Target, the uncharacterized protein YusI from Bacillus subtilis: MSLTFYWYPKCGTCRKAKKWLEEHGKEINEIHIAEQPPSKEELKALYEKSGLDLKKFFNTSGMKYRELNLKEKLYHMSEDEQLELLASDGMLIKRPLTTDGEKVTVGFKEDQFEENWA

Starting nanobody binder, numbered sequentially along its chain: ELQLVESGGGLVQAGGSLTVSCAASGRISSDYSMGWSRQAPGKERELVAVILPSGFKLYADTVKGRFTISRDNAKNTLYLQMNSLKPEDTAMYYCAAWRPSSPLFNYWGQGTQVTVSG

In silico complex, binder last:
């Protein structure tokens, strides 16, 4: 019943997601995504279970994403290179990252949370 | 504690080349990423280049094709070869190193000044 919740406490979206989970009676194991980011191997597992394009795991509003023009560069990177890049800096990872070990959501949308975590 | 010391800055004519170096005073573990940032007068610091533990390299669009990042692990030294320099490359150049749990350049030096005239 406990969900793993990778978040950044100063992120408004993360705070909304945490509030939603608490209001729905979910136990969450909070992990600060910058202090204890998921490893490359953990990210690979999350990615494979998510059914999402790996590019969805990138924080597109982040400074490093913009400065390195990852919008264009990711098209020329292998999945392994993308996973290594995500694992190199927890602030590059789109947050919150929520999982029960079988399902994964990236970011927060209320309808997505209702479908997966209610 | 890791200490980083940049060197090799100076005055160069537009179109010229310069290499800046960054010596690390401690052992850099295999999971460190390294990079260069720069800050021009009156501007925010911007990321210039990154090298991941695998050796994979990423560059800001503003320097792509002109700058090359490299690392000599035996010498604990990071390099930035800068070719076809422009006046807009004038900045203080900072070396950085970080582990996955320490985003956004946890360790960086005092910088080395590069001035491009012409």
């Amino acid at each position: 019943m406990s969900l793993t919740f990778y978040w950044y406490p100063k992120c408004g979206t993360c705070r909304k997601a945490k509030k939603w989970l608490e209001e729905h009676g979910k136990e969450i194991n909070e992990i600060h995504i910058a202090e204890q980011p998921p490893s490359k191997e953990e990210l690979k597992a999350l990615y494979e279970k998510s059914g999402l394009d790996l590019k969805k795991f990138f924080n597109t509003s982040g400074m490093k994403y913009r400065e390195l023009n990852l919008k264009e560069k990711l098209y020329h990177m292998s999945e392994d290179e993308q996973l290594e890049l995500l694992a190199s800096d927890g602030m590059l990872i789109k947050r919150p990252l929520t999982t029960d070990g079988e399902k994964v959501t990236v970011g927060f949308k209320e309808d997505q949370f209702e479908e997966n975590w209610a | 504690e890791l200490q980083l010391v940049e060197s090799g800055g100076g005055l160069v004519q537009a179109g010229g080349s310069l290499t800046v170096s960054c010596a690390a005073s401690g052992r850099i573990s295999s999971d460190y990423s390294m990079g260069w940032s720069r800050q021009a007068p009156g501007k925010e610091r911007e990321l210039v280049a990154v090298i991941l533990p695998s050796g994979f390299k990423l560059y800001a669009d503003t320097v792509k094709g002109r700058f090359t990042i490299s690392r000599d692990n035996a010498k604990n030294t990071l390099y930035l070869q800068m070719n076809s320099l422009k006046p807009e490359d004038t900045a203080m150049y900072y070396c950085a190193a970080w582990r996955p749990s320490s985003p956004l350049f946890n360790y960086w030096g005092q910088g080395t000044q590069v001035t491009v005239s012409g």

All structures here are computed, so every effect on binding is a prediction rather than a measurement.

## Variant 1

Q: What does P103Y, in the binder's CDR3, do to the starting design?

A: Predicted affinity increases, and this variant becomes the template for further changes. Pro103 rests against target Ala34, whereas Tyr103 also reaches His32 and Glu35. The larger ring probably covers more surface, outweighing a lost hydrogen bond from binder Trp98 to the backbone of target Ser88.

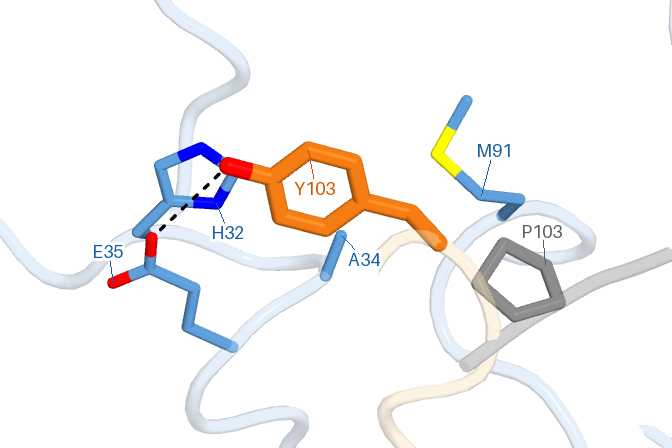
P103Y near target His32, Ala34 and Glu35, with the old binder laid onto the new pose, the old side chain gray, the new one orange and target residues blue. The close-ups each come from a single predicted structure, whose polar contacts are dashed; the text follows the consensus of the predictions, so the two can differ.

## Variant 2

Q: What happens with F56W in CDR2 plus Y103T and L104R in CDR3?

A: The combination is expected to hurt badly, so the template stays. Binder Phe56 had lain against target Met77 and Glu81, Tyr103 against His32, Ala34 and Glu35, and Leu104 had grazed Glu35. The variant has no reliable pose, and no single change can be blamed.

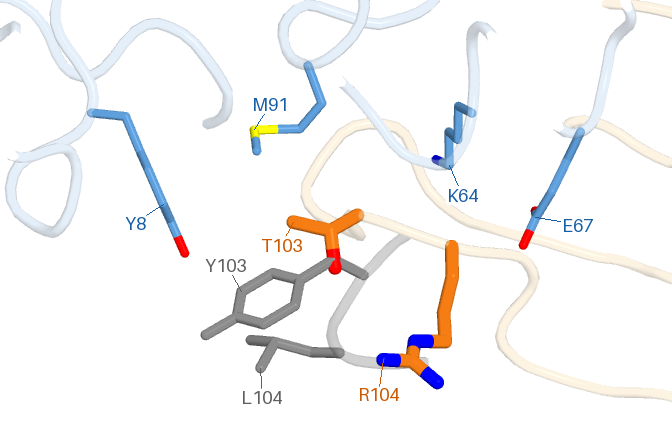
Y103T and L104R with target Tyr8, Lys64, Glu67 and Met91, the old binder overlaid on the new pose.

## Variant 3

Q: How does L58V in CDR2 fare alongside S101R and N106R in CDR3?

A: Predicted affinity decreases sharply, and the set is dropped. The shorter Val58 keeps target Leu68 but trades Leu85 for Lys73, possibly loosening a hydrophobic patch. Arg101 only brushes target Glu35 to Pro37, where serine had packed against Glu35. Position 106, previously unengaged, gains a salt bridge to target Asp89 but approaches the target's positive Lys64. These effects cannot be separated here.

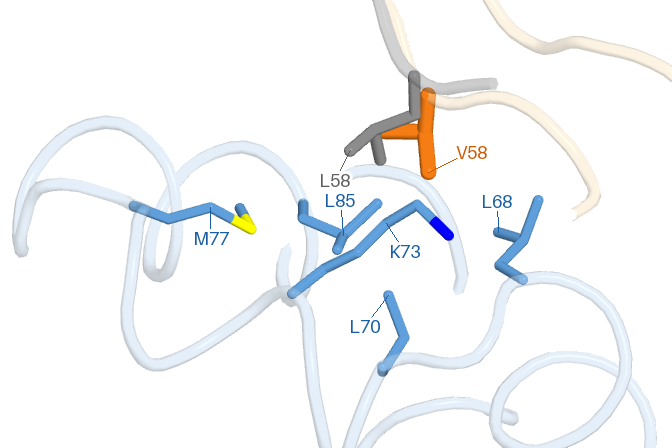
L58V among target Leu68, Leu70, Lys73, Met77 and Leu85.

## Variant 4

Q: What if S101R and N106R come with S102P, also in CDR3?

A: This set is expected to help, and it joins the template. Position 101 moves from target Glu35 to Pro38 and Ser39, with a hydrogen bond to the Pro37 backbone and a salt bridge to Glu42. Pro102 gives up serine's hydrogen bond to target Asp89, Arg106 sits near target Lys64, and binder Trp98 regains its bond to Ser88.

Variant 3 has the same arginines, so the difference lies in adding Pro102, keeping Leu58, or both. Proline may hold the loop in a shape that presents residue 101 well.

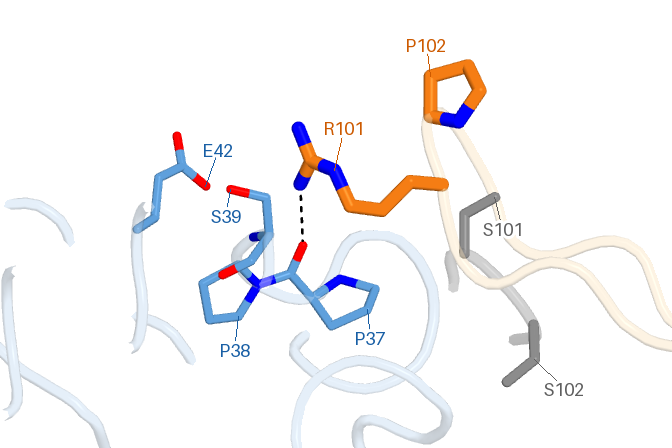
S101R and S102P with target Pro37, Pro38, Ser39 and Glu42, the old binder overlaid on the new pose.

## Variant 5

Q: What is the effect of P53S in CDR2?

A: A large decrease in predicted affinity leaves the template unchanged. Pro53 only skims target Glu84, yet with serine the binder cannot be placed confidently. So light a contact hardly explains the loss; proline's restricted backbone may be shaping CDR2.

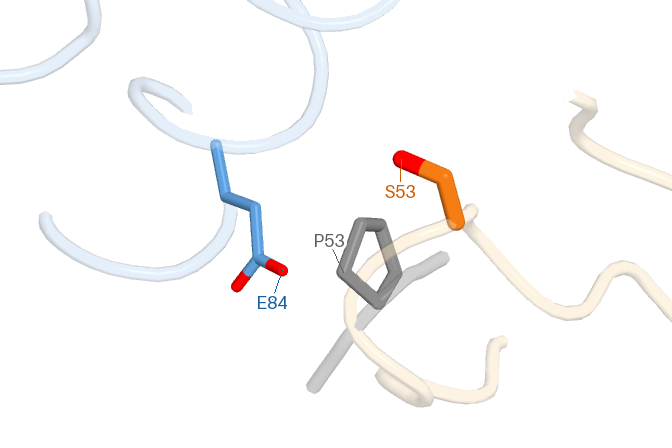
P53S beside target Glu84.

## Variant 6

Q: How does R101Q in CDR3 compare with the template?

A: It is expected to help slightly and is carried forward. Glutamine loses arginine's salt bridge to target Glu42 but stays against Pro38 and Ser39, and its hydrogen bonding extends from the target backbone at Pro37 to Pro38 and Ala87 as well. A neutral amide seems to suit this exposed backbone at least as well as a charge does.

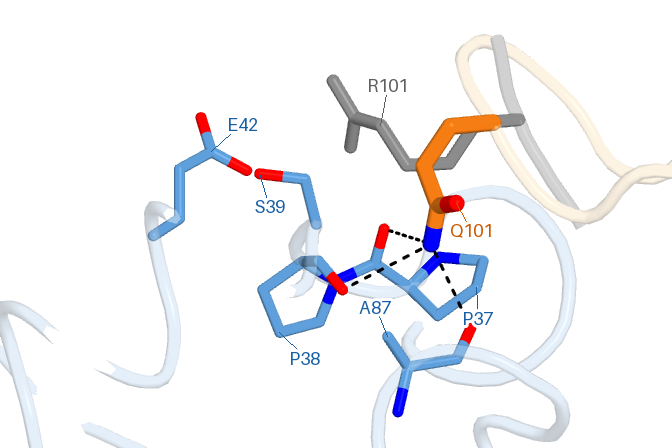
R101Q with target Pro37, Pro38, Ser39, Glu42 and Ala87.

## Variant 7

Q: With Gln101 in place, what does P53S do?

A: Predicted affinity again decreases steeply, so Pro53 stays. Serine hydrogen-bonds to target Glu84, where proline had packed. However, the side chain of binder Ser54 loses its own bond to Glu84, and Gln101 loses those to target Pro37 and Pro38. A more flexible CDR2 may unsettle the wider interface.

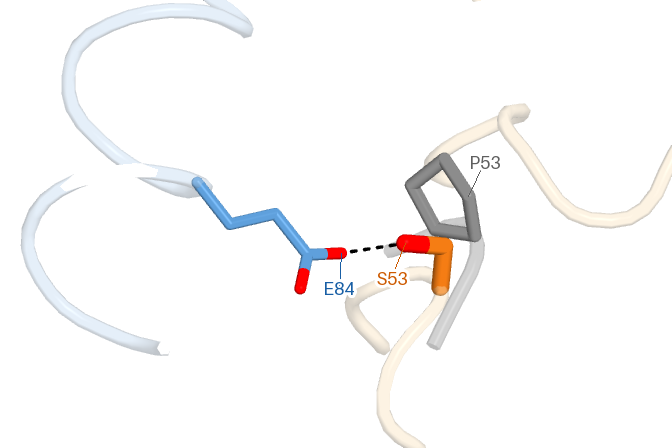
P53S and target Glu84.

## Variant 8

Q: Does Y103E, which puts an acid in CDR3, alter predicted binding?

A: Little difference is expected, and the template keeps tyrosine. Either side chain lies against target Gln36. Tyr103 no longer has the contacts it made in variant 1, and in this loop arrangement its ring appears dispensable.

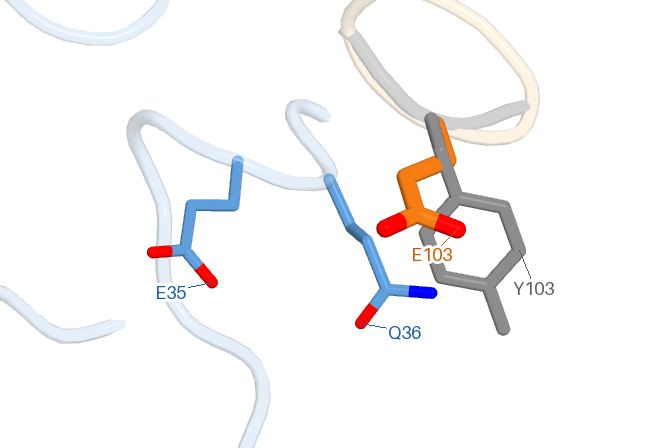
Y103E beside target Glu35 and Gln36.

## Variant 9

Q: What follows from F56N in CDR2?

A: Predicted affinity holds about level, and Phe56 is retained. Its ring rests on target Met77 and Glu81, while the smaller, polar asparagine only grazes them and Glu84. Binder Leu58 loses target Leu68, but Tyr103 gains a hydrogen bond to target Gln36, which may compensate.

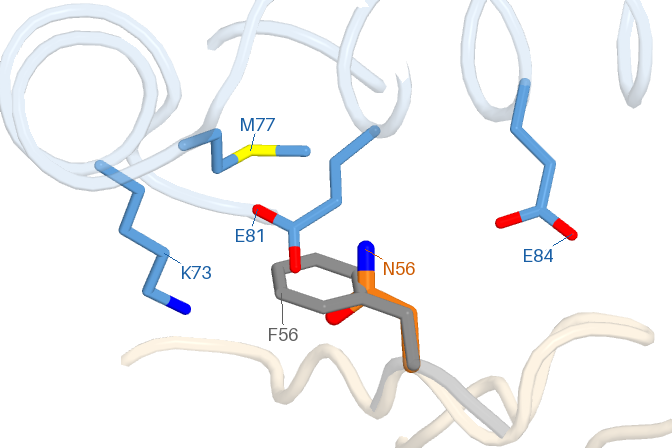
F56N with target Lys73, Met77, Glu81 and Glu84.

## Variant 10

Q: What do L52N and P53R in CDR2 do together with Y103N in CDR3?

A: They are expected to hurt greatly and are discarded. In the template, Leu52 meets target Glu84 and Leu85, Pro53 meets Glu84, and Tyr103 meets Gln36. No dependable pose emerges for the variant. Losing Pro53 is a plausible cause, given the serine results, but it is not isolated here.

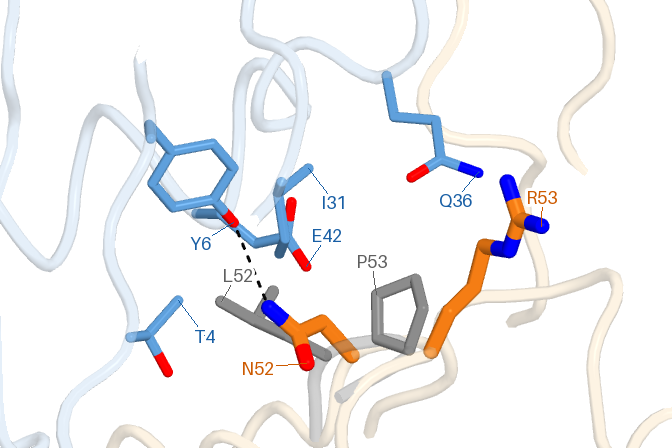
L52N and P53R with target Thr4, Tyr6, Ile31, Gln36 and Glu42, the old binder overlaid on the new pose.

## Variant 11

Q: How does the binder respond to K57I in CDR2?

A: Predicted affinity is essentially unchanged, and the template stands. Neither lysine nor isoleucine makes lasting contact with the target, which probably explains the tolerance. Binder Leu47 gains contacts with target Lys64 and Glu67, to no evident benefit.

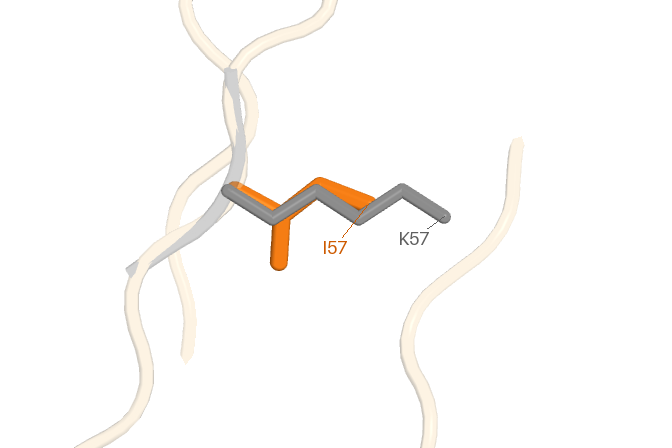
K57I, with no target residue close enough to draw.

## Variant 12

Q: What comes of shortening a CDR2 side chain with L52A?

A: Predicted affinity decreases greatly, so Leu52 remains. Leucine lies against target Glu84 and Leu85, while the alanine variant yields no trustworthy pose. A methyl group is probably too small to supply the hydrophobic packing that leucine gives this helix.

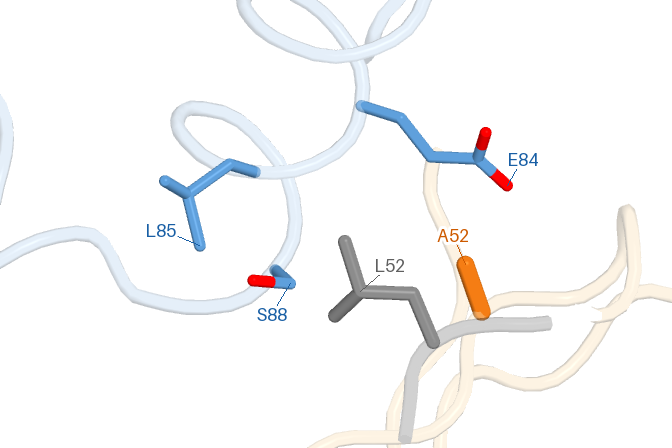
L52A with target Glu84, Leu85 and Ser88.

## Variant 13

Q: What does P102A do in CDR3?

A: This change is expected to hurt and is not kept. Pro102 lightly touches target Glu35 and Gln36, whereas alanine settles against Asp89. Neighboring Gln101 loses its hydrogen bonds to target Pro37 and Pro38, supporting the idea that proline works by positioning the loop.

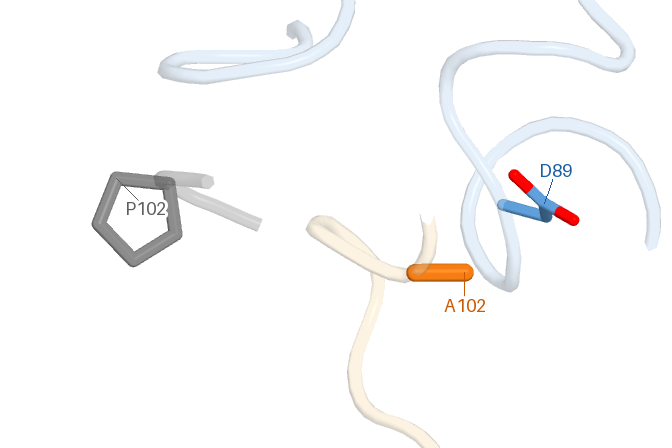
P102A near target Asp89, the old binder overlaid on the new pose.

## Variant 14

Q: How does P100M, in the same loop, turn out?

A: Predicted affinity decreases slightly, and Pro100 stays. Proline contacts target Ser88, and methionine adds Pro37 and Asp89. Yet binder Gln101 loses its bonds to the target backbone at Pro38 and Ala87, so the extra bulk may displace a more useful neighbor.

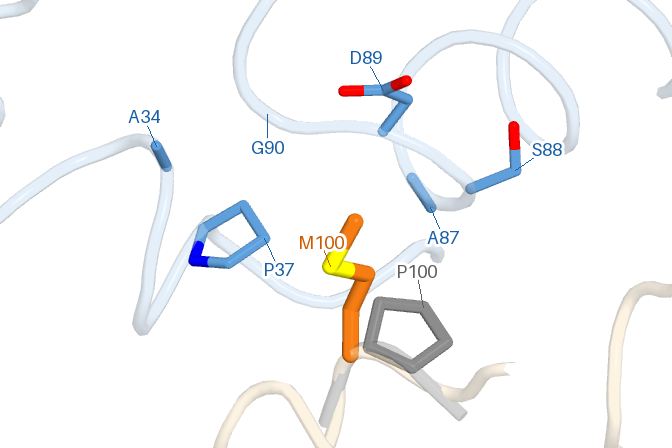
P100M among target Pro37, Ala87, Ser88 and Asp89.

## Variant 15

Q: What results from P53R in CDR2 with W98L and P102S in CDR3?

A: The trio is expected to hurt severely and is set aside. It replaces Pro53 against target Glu84, Trp98 with its bond to target Ser88, and Pro102 near target Glu35 and Gln36. The resulting pose is too uncertain to interpret. Removing the prolines may loosen both loops, and leucine lacks tryptophan's side-chain donor, but each change's share is unknown.

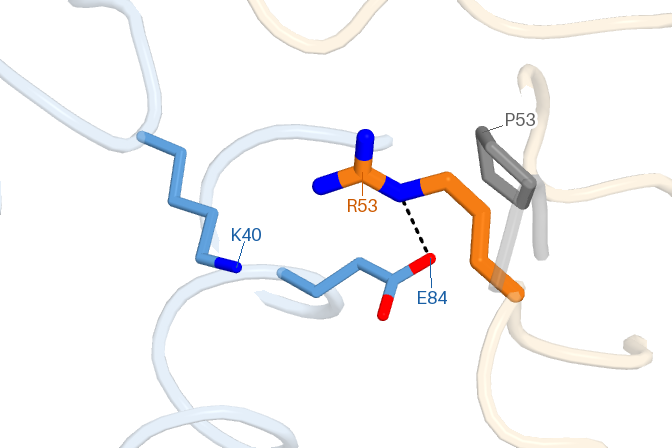
P53R with target Lys40 and Glu84.

## Variant 16

Q: What difference does L104M make in CDR3?

A: Predicted affinity stays about the same, and Leu104 is kept. Both residues rest against target Glu35 and form a backbone-to-backbone hydrogen bond with it, which a similarly sized nonpolar side chain can plausibly preserve.

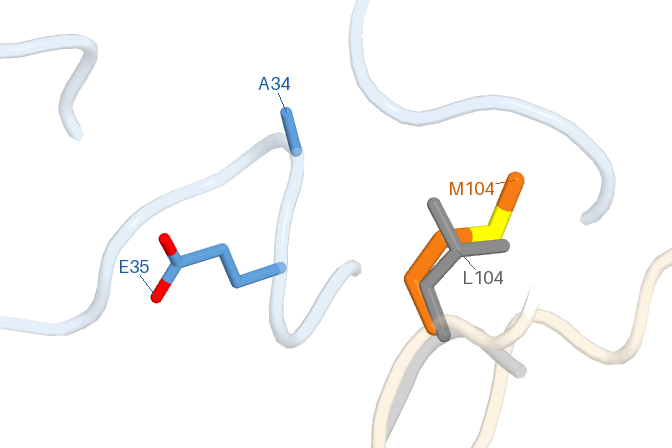
L104M beside target Ala34 and Glu35.

## What the predictions favor

The best design is variant 6, with far higher predicted affinity than the start. It carries S101Q, S102P, P103Y and N106R: ELQLVESGGGLVQAGGSLTVSCAASGRISSDYSMGWSRQAPGKERELVAVILPSGFKLYADTVKGRFTISRDNAKNTLYLQMNSLKPEDTAMYYCAAWRPQPYLFRYWGQGTQVTVSG

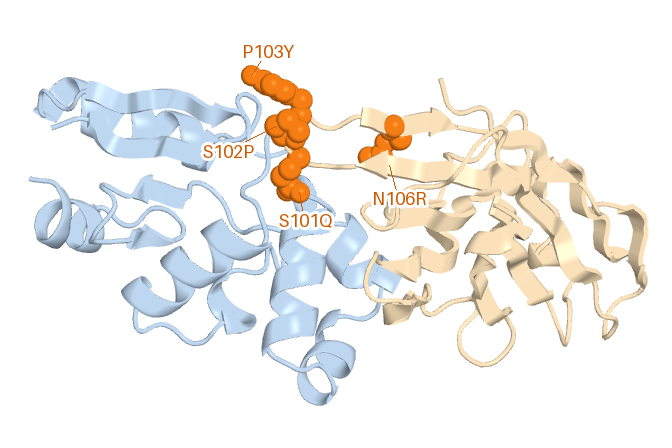
The final complex, with the target pale blue, the binder pale orange and side chains that differ from the start as orange spheres.

Against the YusI helix bearing Glu84 and Leu85, the predictions favor a substantial hydrophobic side chain at binder position 52 and proline at 53, with Ser54 hydrogen-bonding to Glu84. Binder Leu58 covers target Leu68, Lys73 and Leu85, and Trp98 bonds to the target's Ser88 backbone, though neither is changed alone. Framework Leu47 and Asp61 add untested contacts around target Glu67 to Asn69.

In CDR3, they favor a hydrogen-bond donor at 101 that reaches the target backbone around Pro37, with glutamine slightly ahead of arginine, flanked by prolines at 100 and 102. Tyrosine is preferred to proline at 103, although glutamate does about as well in the final loop. Arg106 has no separately established benefit, and binder positions 56, 57 and 104 tolerate the single changes tried.

The changes to avoid are those predicted to weaken this arrangement: shrinking Leu52, replacing Pro53 or Pro102, and adding local contacts at the expense of Gln101's hydrogen bonds.